# Mutating a nanobody against a Legionellales antitoxin domain protein

The target was an antitoxin Xre/MbcA/ParS-like toxin-binding domain-containing protein from Legionellales.

Target sequence: MNISENIQPRKNLVLTKAFCNLAKFYSLTGKDIKHITGISEAGFTRLNQGVKFISPDTKEGEMALLLLRVYRSLNSLVGNNHEKAKRWLNSRNQYFKKTPLEEMATVAGLVSVVNYLDAMRGKL

Starting nanobody, numbered sequentially rather than by an antibody scheme: EVQLQESGGGLVQAGGSLRLSCAASGRTDDLFVMGWFRQAPGKEREFVAEIFLSDGNTYYADSVKGRFTISRDNAKNTVYLQMNSLKPEDTAVYYCAAAYVYNPFEYYWGQGTQVTVSS

All structures and changes in binding described here were predicted by a computational model, and none was measured.

## 1. V101T

The binder's CDR3 mutation V101T came out ahead of the starting design in the prediction. Valine had rested against target A18, F25 and Y71. Threonine kept the contacts with both rings and added a hydrogen bond to target N21. It has nearly the shape of valine, with a hydroxyl replacing one methyl, so it probably gained a polar partner at little cost in fit. This variant became the current lead.

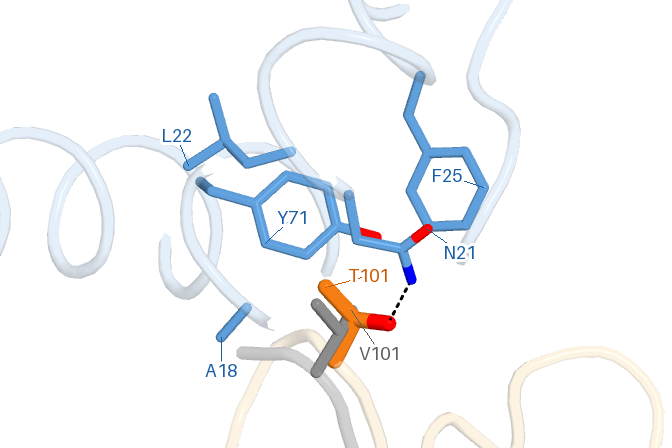
V101T is shown with the old side chain in gray, the new one in orange, and target A18, N21, L22, F25 and Y71 in blue. The close-ups each come from a single predicted structure, whose polar contacts are dashed; some don't hold up in repeat predictions, and the text doesn't count them.

## 2. T101Y

At the same position, T101Y ranked lower than the current lead. Tyrosine still lay against target N21, F25 and Y71, but the hydrogen bond to N21 disappeared. Its hydroxyl sits much farther from the backbone, which suggests that the placement of the polar group mattered more than added bulk. T101 stayed.

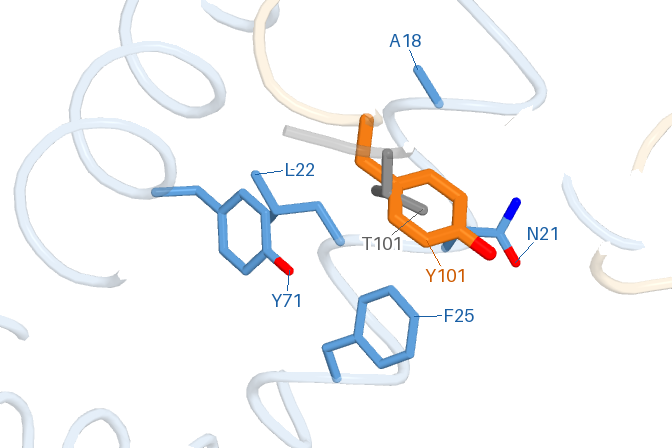
T101Y is shown among target A18, N21, L22, F25 and Y71.

## 3. F32Y/F105K

F32Y/F105K, in CDR1 and CDR3, was computed to be strongly unfavorable and was dropped. In the current lead, binder F32 covered target K17 and A18, while binder F105 covered target K11, V14 and L15. The variant could not be placed reliably, so its contacts were unknown. Lysine beside target K11 may have traded nonpolar packing for repulsion, but either mutation could have been responsible.

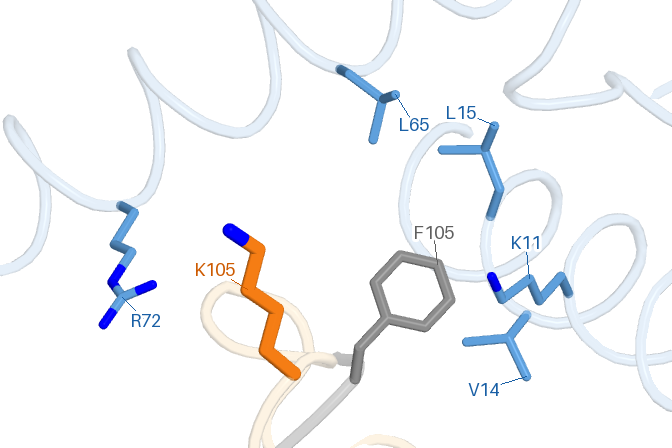
F105K, overlaid on the earlier design's pose, appears with target K11, V14, L15, L65 and R72.

## 4. F52W

The CDR2 mutation F52W came out far behind in the prediction. Phenylalanine had sat against L13 and K17 on a target helix, and with tryptophan the model found no dependable binding arrangement. The fused rings may have been too broad for this site. The current lead kept F52.

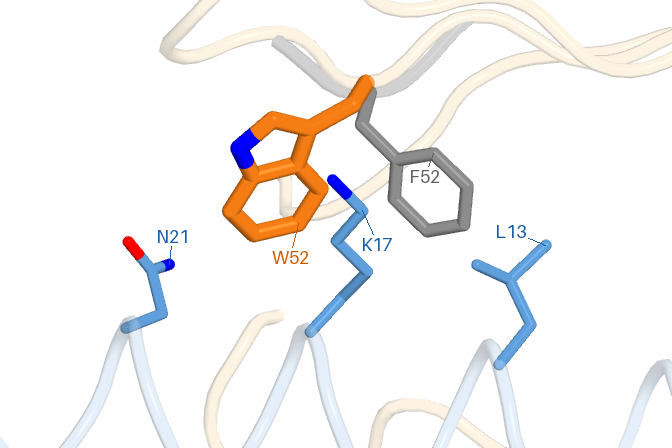
F52W is superimposed on the earlier design's pose beside target L13, K17 and N21.

## 5. F52S/Y59F

Also in CDR2, F52S/Y59F ranked far lower and was set aside. Both original rings had leaned on target L13 and K17, whereas the variant's position on the target was uncertain. Serine removed most of the nonpolar surface at binder position 52, a plausible cause, although the loss of the hydroxyl at position 59 was not tested separately.

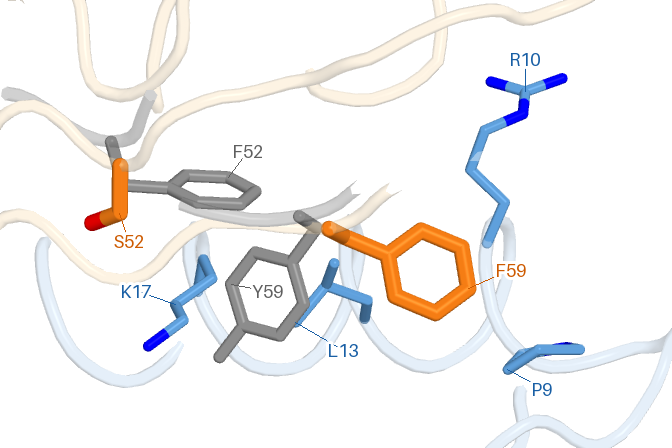
F52S and Y59F are drawn with target P9, R10, L13 and K17.

## 6. D30L

D30L, in CDR1, was computed to be unfavorable. Aspartate had only grazed target N75 and N80, and leucine settled against N80. Closer contact was therefore not enough, perhaps because a hydrocarbon side chain offers no hydrogen bonds to this polar patch. D30 was retained.

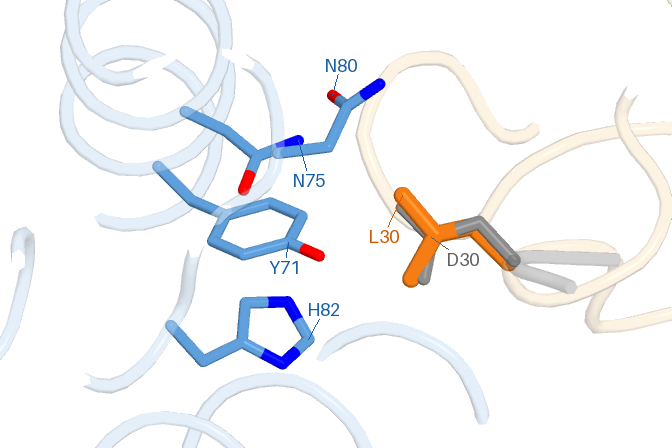
D30L is shown near target Y71, N75, N80 and H82.

## 7. F32R

With F32R alone in CDR1, the binder came out far behind in the prediction. The ring had lain over target K17 and A18, and no trustworthy arrangement emerged for the variant. Arginine would have brought a positive charge close to K17 while removing a hydrophobic face, and either effect could have hurt. The current lead was unchanged.

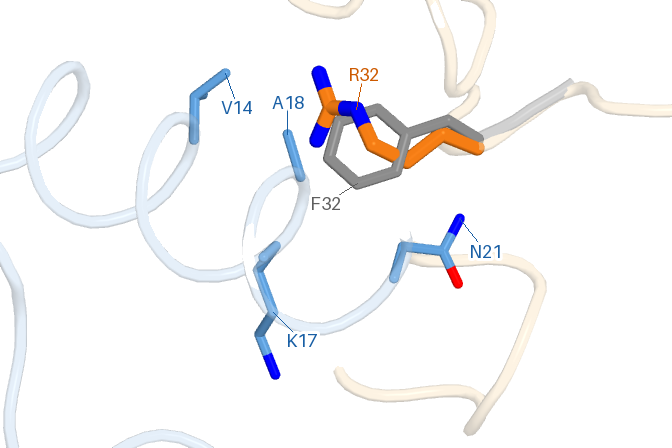
F32R is laid onto the earlier design's pose with target V14, K17, A18 and N21.

## 8. N103D/F105I

The CDR3 pair N103D/F105I ranked higher and became the current lead. Binder N103 had only brushed target R72, and D103 had no consistent partner. Where F105 had covered target K11, V14 and L15, I105 met K11, P56 and L65 and made a backbone hydrogen bond to K11.

Elsewhere, binder V33 and F52 reached target V14, and binder F37 reached target I7. Some contacts went, including the hydrogen bond from binder Y107 to target R10. The smaller side chain may have let the binder seat differently, and aspartate may have suited the nearby positive charge, but their contributions could not be separated.

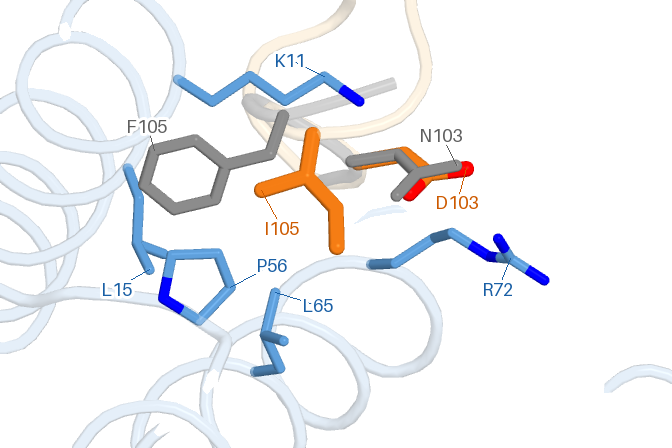
N103D and F105I appear with target K11, L15, P56, L65 and R72, with the old binder overlaid on the new pose.

## 9. S54T/Y102R/I105P

S54T/Y102R/I105P, spanning CDR2 and CDR3, was computed to be highly unfavorable and was discarded. Binder S54 had been at the fringe of target N21, binder Y102 against target R72, and binder I105 hydrogen-bonded to target K11. No reliable complex was available for comparison. Arginine could have repelled R72, and proline, which restricts the backbone and lacks an amide hydrogen, could have distorted the loop.

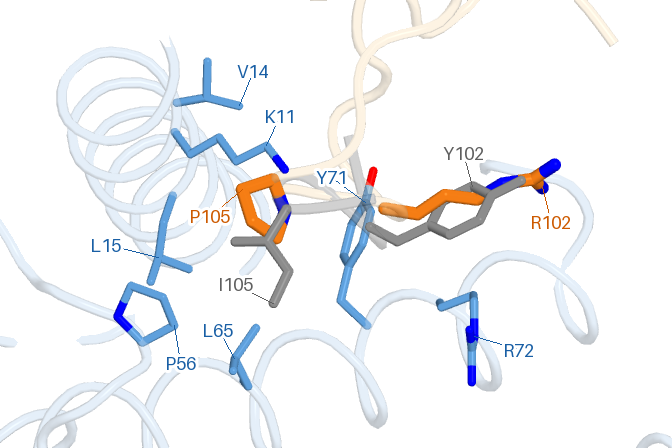
Y102R and I105P are shown with target K11, V14, L15, P56, L65, Y71 and R72.

## 10. Y59H/I105W/Y107R

The CDR2 and CDR3 variant Y59H/I105W/Y107R came out behind in the prediction. H59 kept the contact with target L13 and added R10, while W105 spread over target K11, V14, L15 and L65 without the backbone hydrogen bond. Binder Y107 had rested on target K11, but R107 put its positive charge close to target R10. That repulsion was a likely cost, as was binder P104 losing target L15. None of these mutations was kept.

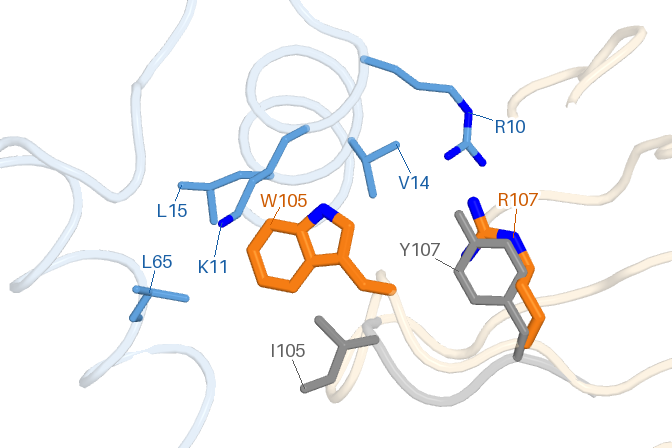
I105W and Y107R are drawn with target R10, K11, V14, L15 and L65, with the old binder laid onto the new pose.

## 11. F32L/N57D

F32L/N57D, in CDR1 and CDR2, was computed to be favorable and became the current lead. Leucine covered target V14, K17 and A18, just as phenylalanine had, so an aromatic ring was not essential there. Binder N57 had scarcely reached target K17, whereas D57 formed a salt bridge with it. Binder D29 and D30 also gained hydrogen bonds to target N80 and Y71, respectively. The new charge pair was an appealing explanation, but a better-seated CDR1 could have contributed too.

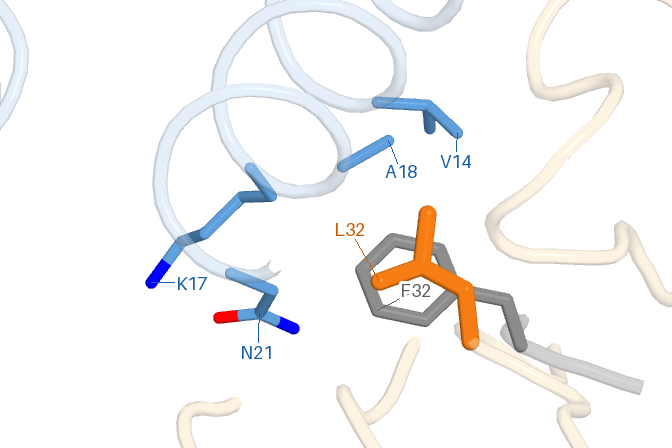
F32L is shown beside target V14, K17, A18 and N21.

## 12. D29N/Y102F/P104E

Changing CDR1 and CDR3 through D29N/Y102F/P104E gave a variant that ranked lower. N29 lost the hydrogen bond to target N80, and F102 kept target R72 but left Y71. Binder P104 had nestled among target V14, L15, A18 and L68, while E104 merely skimmed L65.

The binder shifted on the target, and a new salt bridge from its D103 to target R69 did not compensate. Burying a carboxylate in a hydrophobic patch is costly, which may explain the shift. The current lead stood.

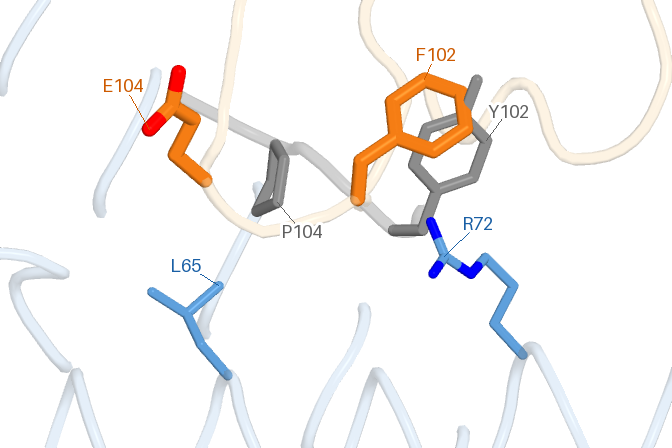
Y102F and P104E appear with target L65 and R72, with the old binder superimposed on the new pose.

## 13. D30Q/P104V/I105D

In the same two loops, D30Q/P104V/I105D came out behind in the prediction and was not carried forward. Q30 exchanged a hydrogen bond to target Y71 for bonds to N75 and H82. Of proline's target partners, V104 retained only V14, and D105 gave up isoleucine's contacts with target P56 and L65. The lost nonpolar packing probably outweighed the polar gains, which included a salt bridge between binder D103 and target R72.

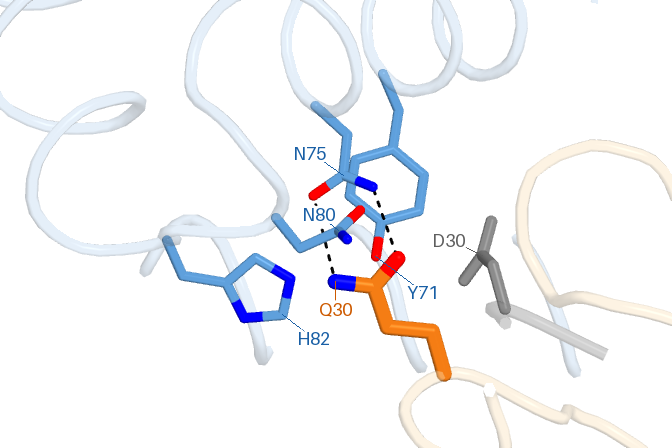
D30Q is drawn with target Y71, N75, N80 and H82.

## 14. I105L

The single CDR3 mutation I105L ranked higher and became the current lead. Isoleucine had touched target P56 and L65, and leucine touched K11 and P56. Meanwhile, binder L32 and V33 lost target V14, and binder F37 lost target I7. Moving the branch farther from the backbone may have eased the fit, but the contacts did not explain the gain.

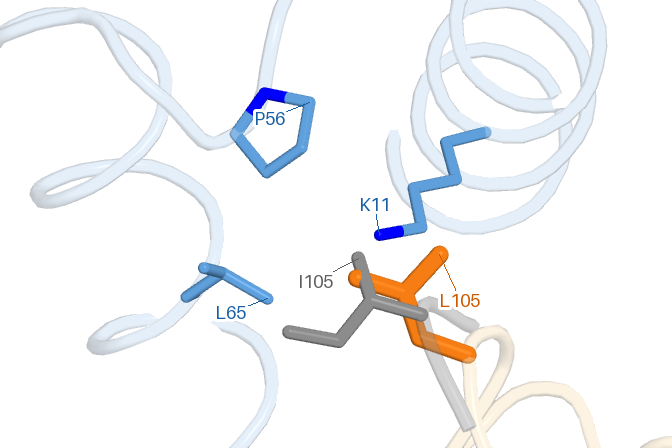
I105L is shown with target K11, P56 and L65.

## 15. F52Y/Y102D/Y107W

F52Y/Y102D/Y107W, across CDR2 and CDR3, came out ahead in the prediction and took over as the current lead. Y52 held target L13 and K17 but not V14, preserving the lone six-membered ring that tryptophan and serine lacked. D102 stayed against target Y71 and R72, where negative charge may have helped, although no salt bridge appeared.

Binder W107 lay against target V14, which Y107 had only grazed, and binder T101 regained its hydrogen bond to target N21. No single mutation could be given the credit.

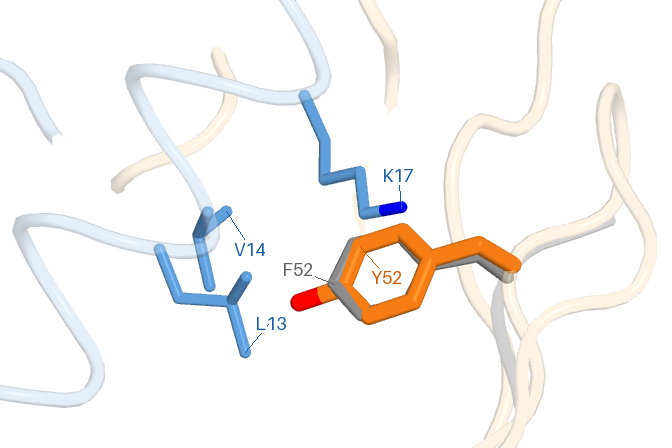
F52Y appears beside target L13, V14 and K17.

## 16. D57Q/D103Q/P104F

D57Q/D103Q/P104F, again in CDR2 and CDR3, was computed to be unfavorable and was not adopted. Q57 lost the salt bridge to target K17, and Q103 lost aspartate's faint contact with target R72. F104 met the same hydrophobic residues as proline, but binder F47 came away from target R10 and binder Y59 from target K17. Despite new hydrogen bonds elsewhere, weaker charge pairing or the bulkier ring may have spoiled the fit.

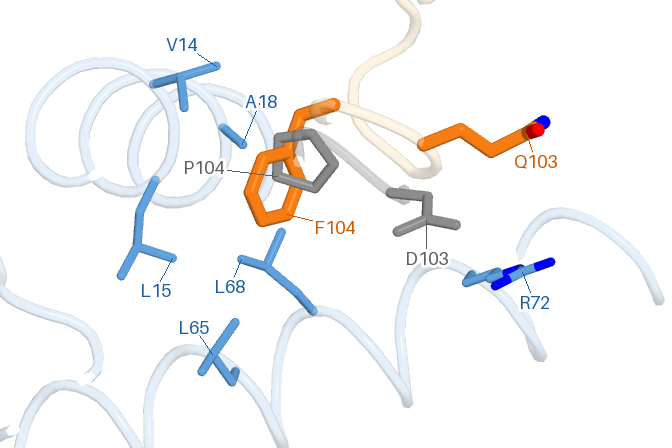
D103Q and P104F are shown with target V14, L15, A18, L65, L68 and R72.

## What this target wants from a binder

The best design was variant 15, which carried F32L/F52Y/N57D/V101T/Y102D/N103D/F105L/Y107W. It ranked far higher than the starting nanobody, and its interface was predicted with confidence.

Final sequence: EVQLQESGGGLVQAGGSLRLSCAASGRTDDLLVMGWFRQAPGKEREFVAEIYLSDGDTYYADSVKGRFTISRDNAKNTVYLQMNSLKPEDTAVYYCAAAYTDDPLEWYWGQGTQVTVSS

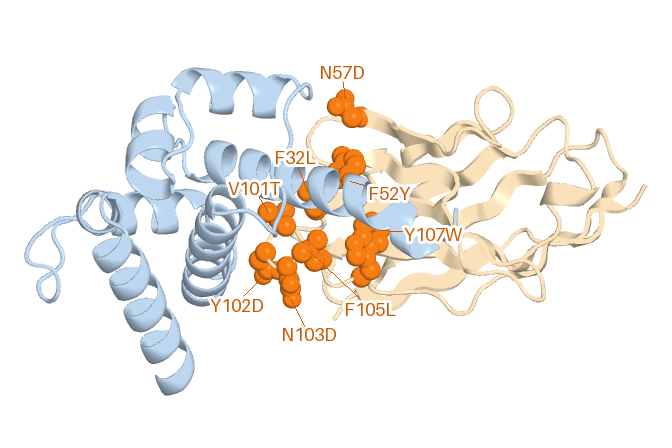
The whole final complex is shown with the target in pale blue, the binder in pale orange, and side chains that differ from the start as orange spheres.

The predictions favored acidic side chains facing the target's basic ones. Binder E50 paired with target R10, binder D55 and D57 paired with target K17, and binder D102 lay against target R72. Short polar side chains supplied the hydrogen bonds, with binder D29, D30 and T101 reaching target N80, Y71 and N21, respectively.

Along the target helix from R10 to A18, the predictions favored nonpolar surfaces of the appropriate size. On the binder, that meant six-membered rings at 47, 52 and 59, leucine at 32 and 105, and an aromatic residue at 107. Binder P104 occupied the hydrophobic patch of target V14, L15, A18 and L68, and every variant that replaced it ranked lower, though always alongside other mutations.

The predictions argued against tryptophan at binder position 52, tyrosine at 101 and leucine at 30. Less directly, they disfavored charged residues at 104 and 105. Every variant that added lysine or arginine near this basic surface also came out behind, although only F32R tested such a mutation alone.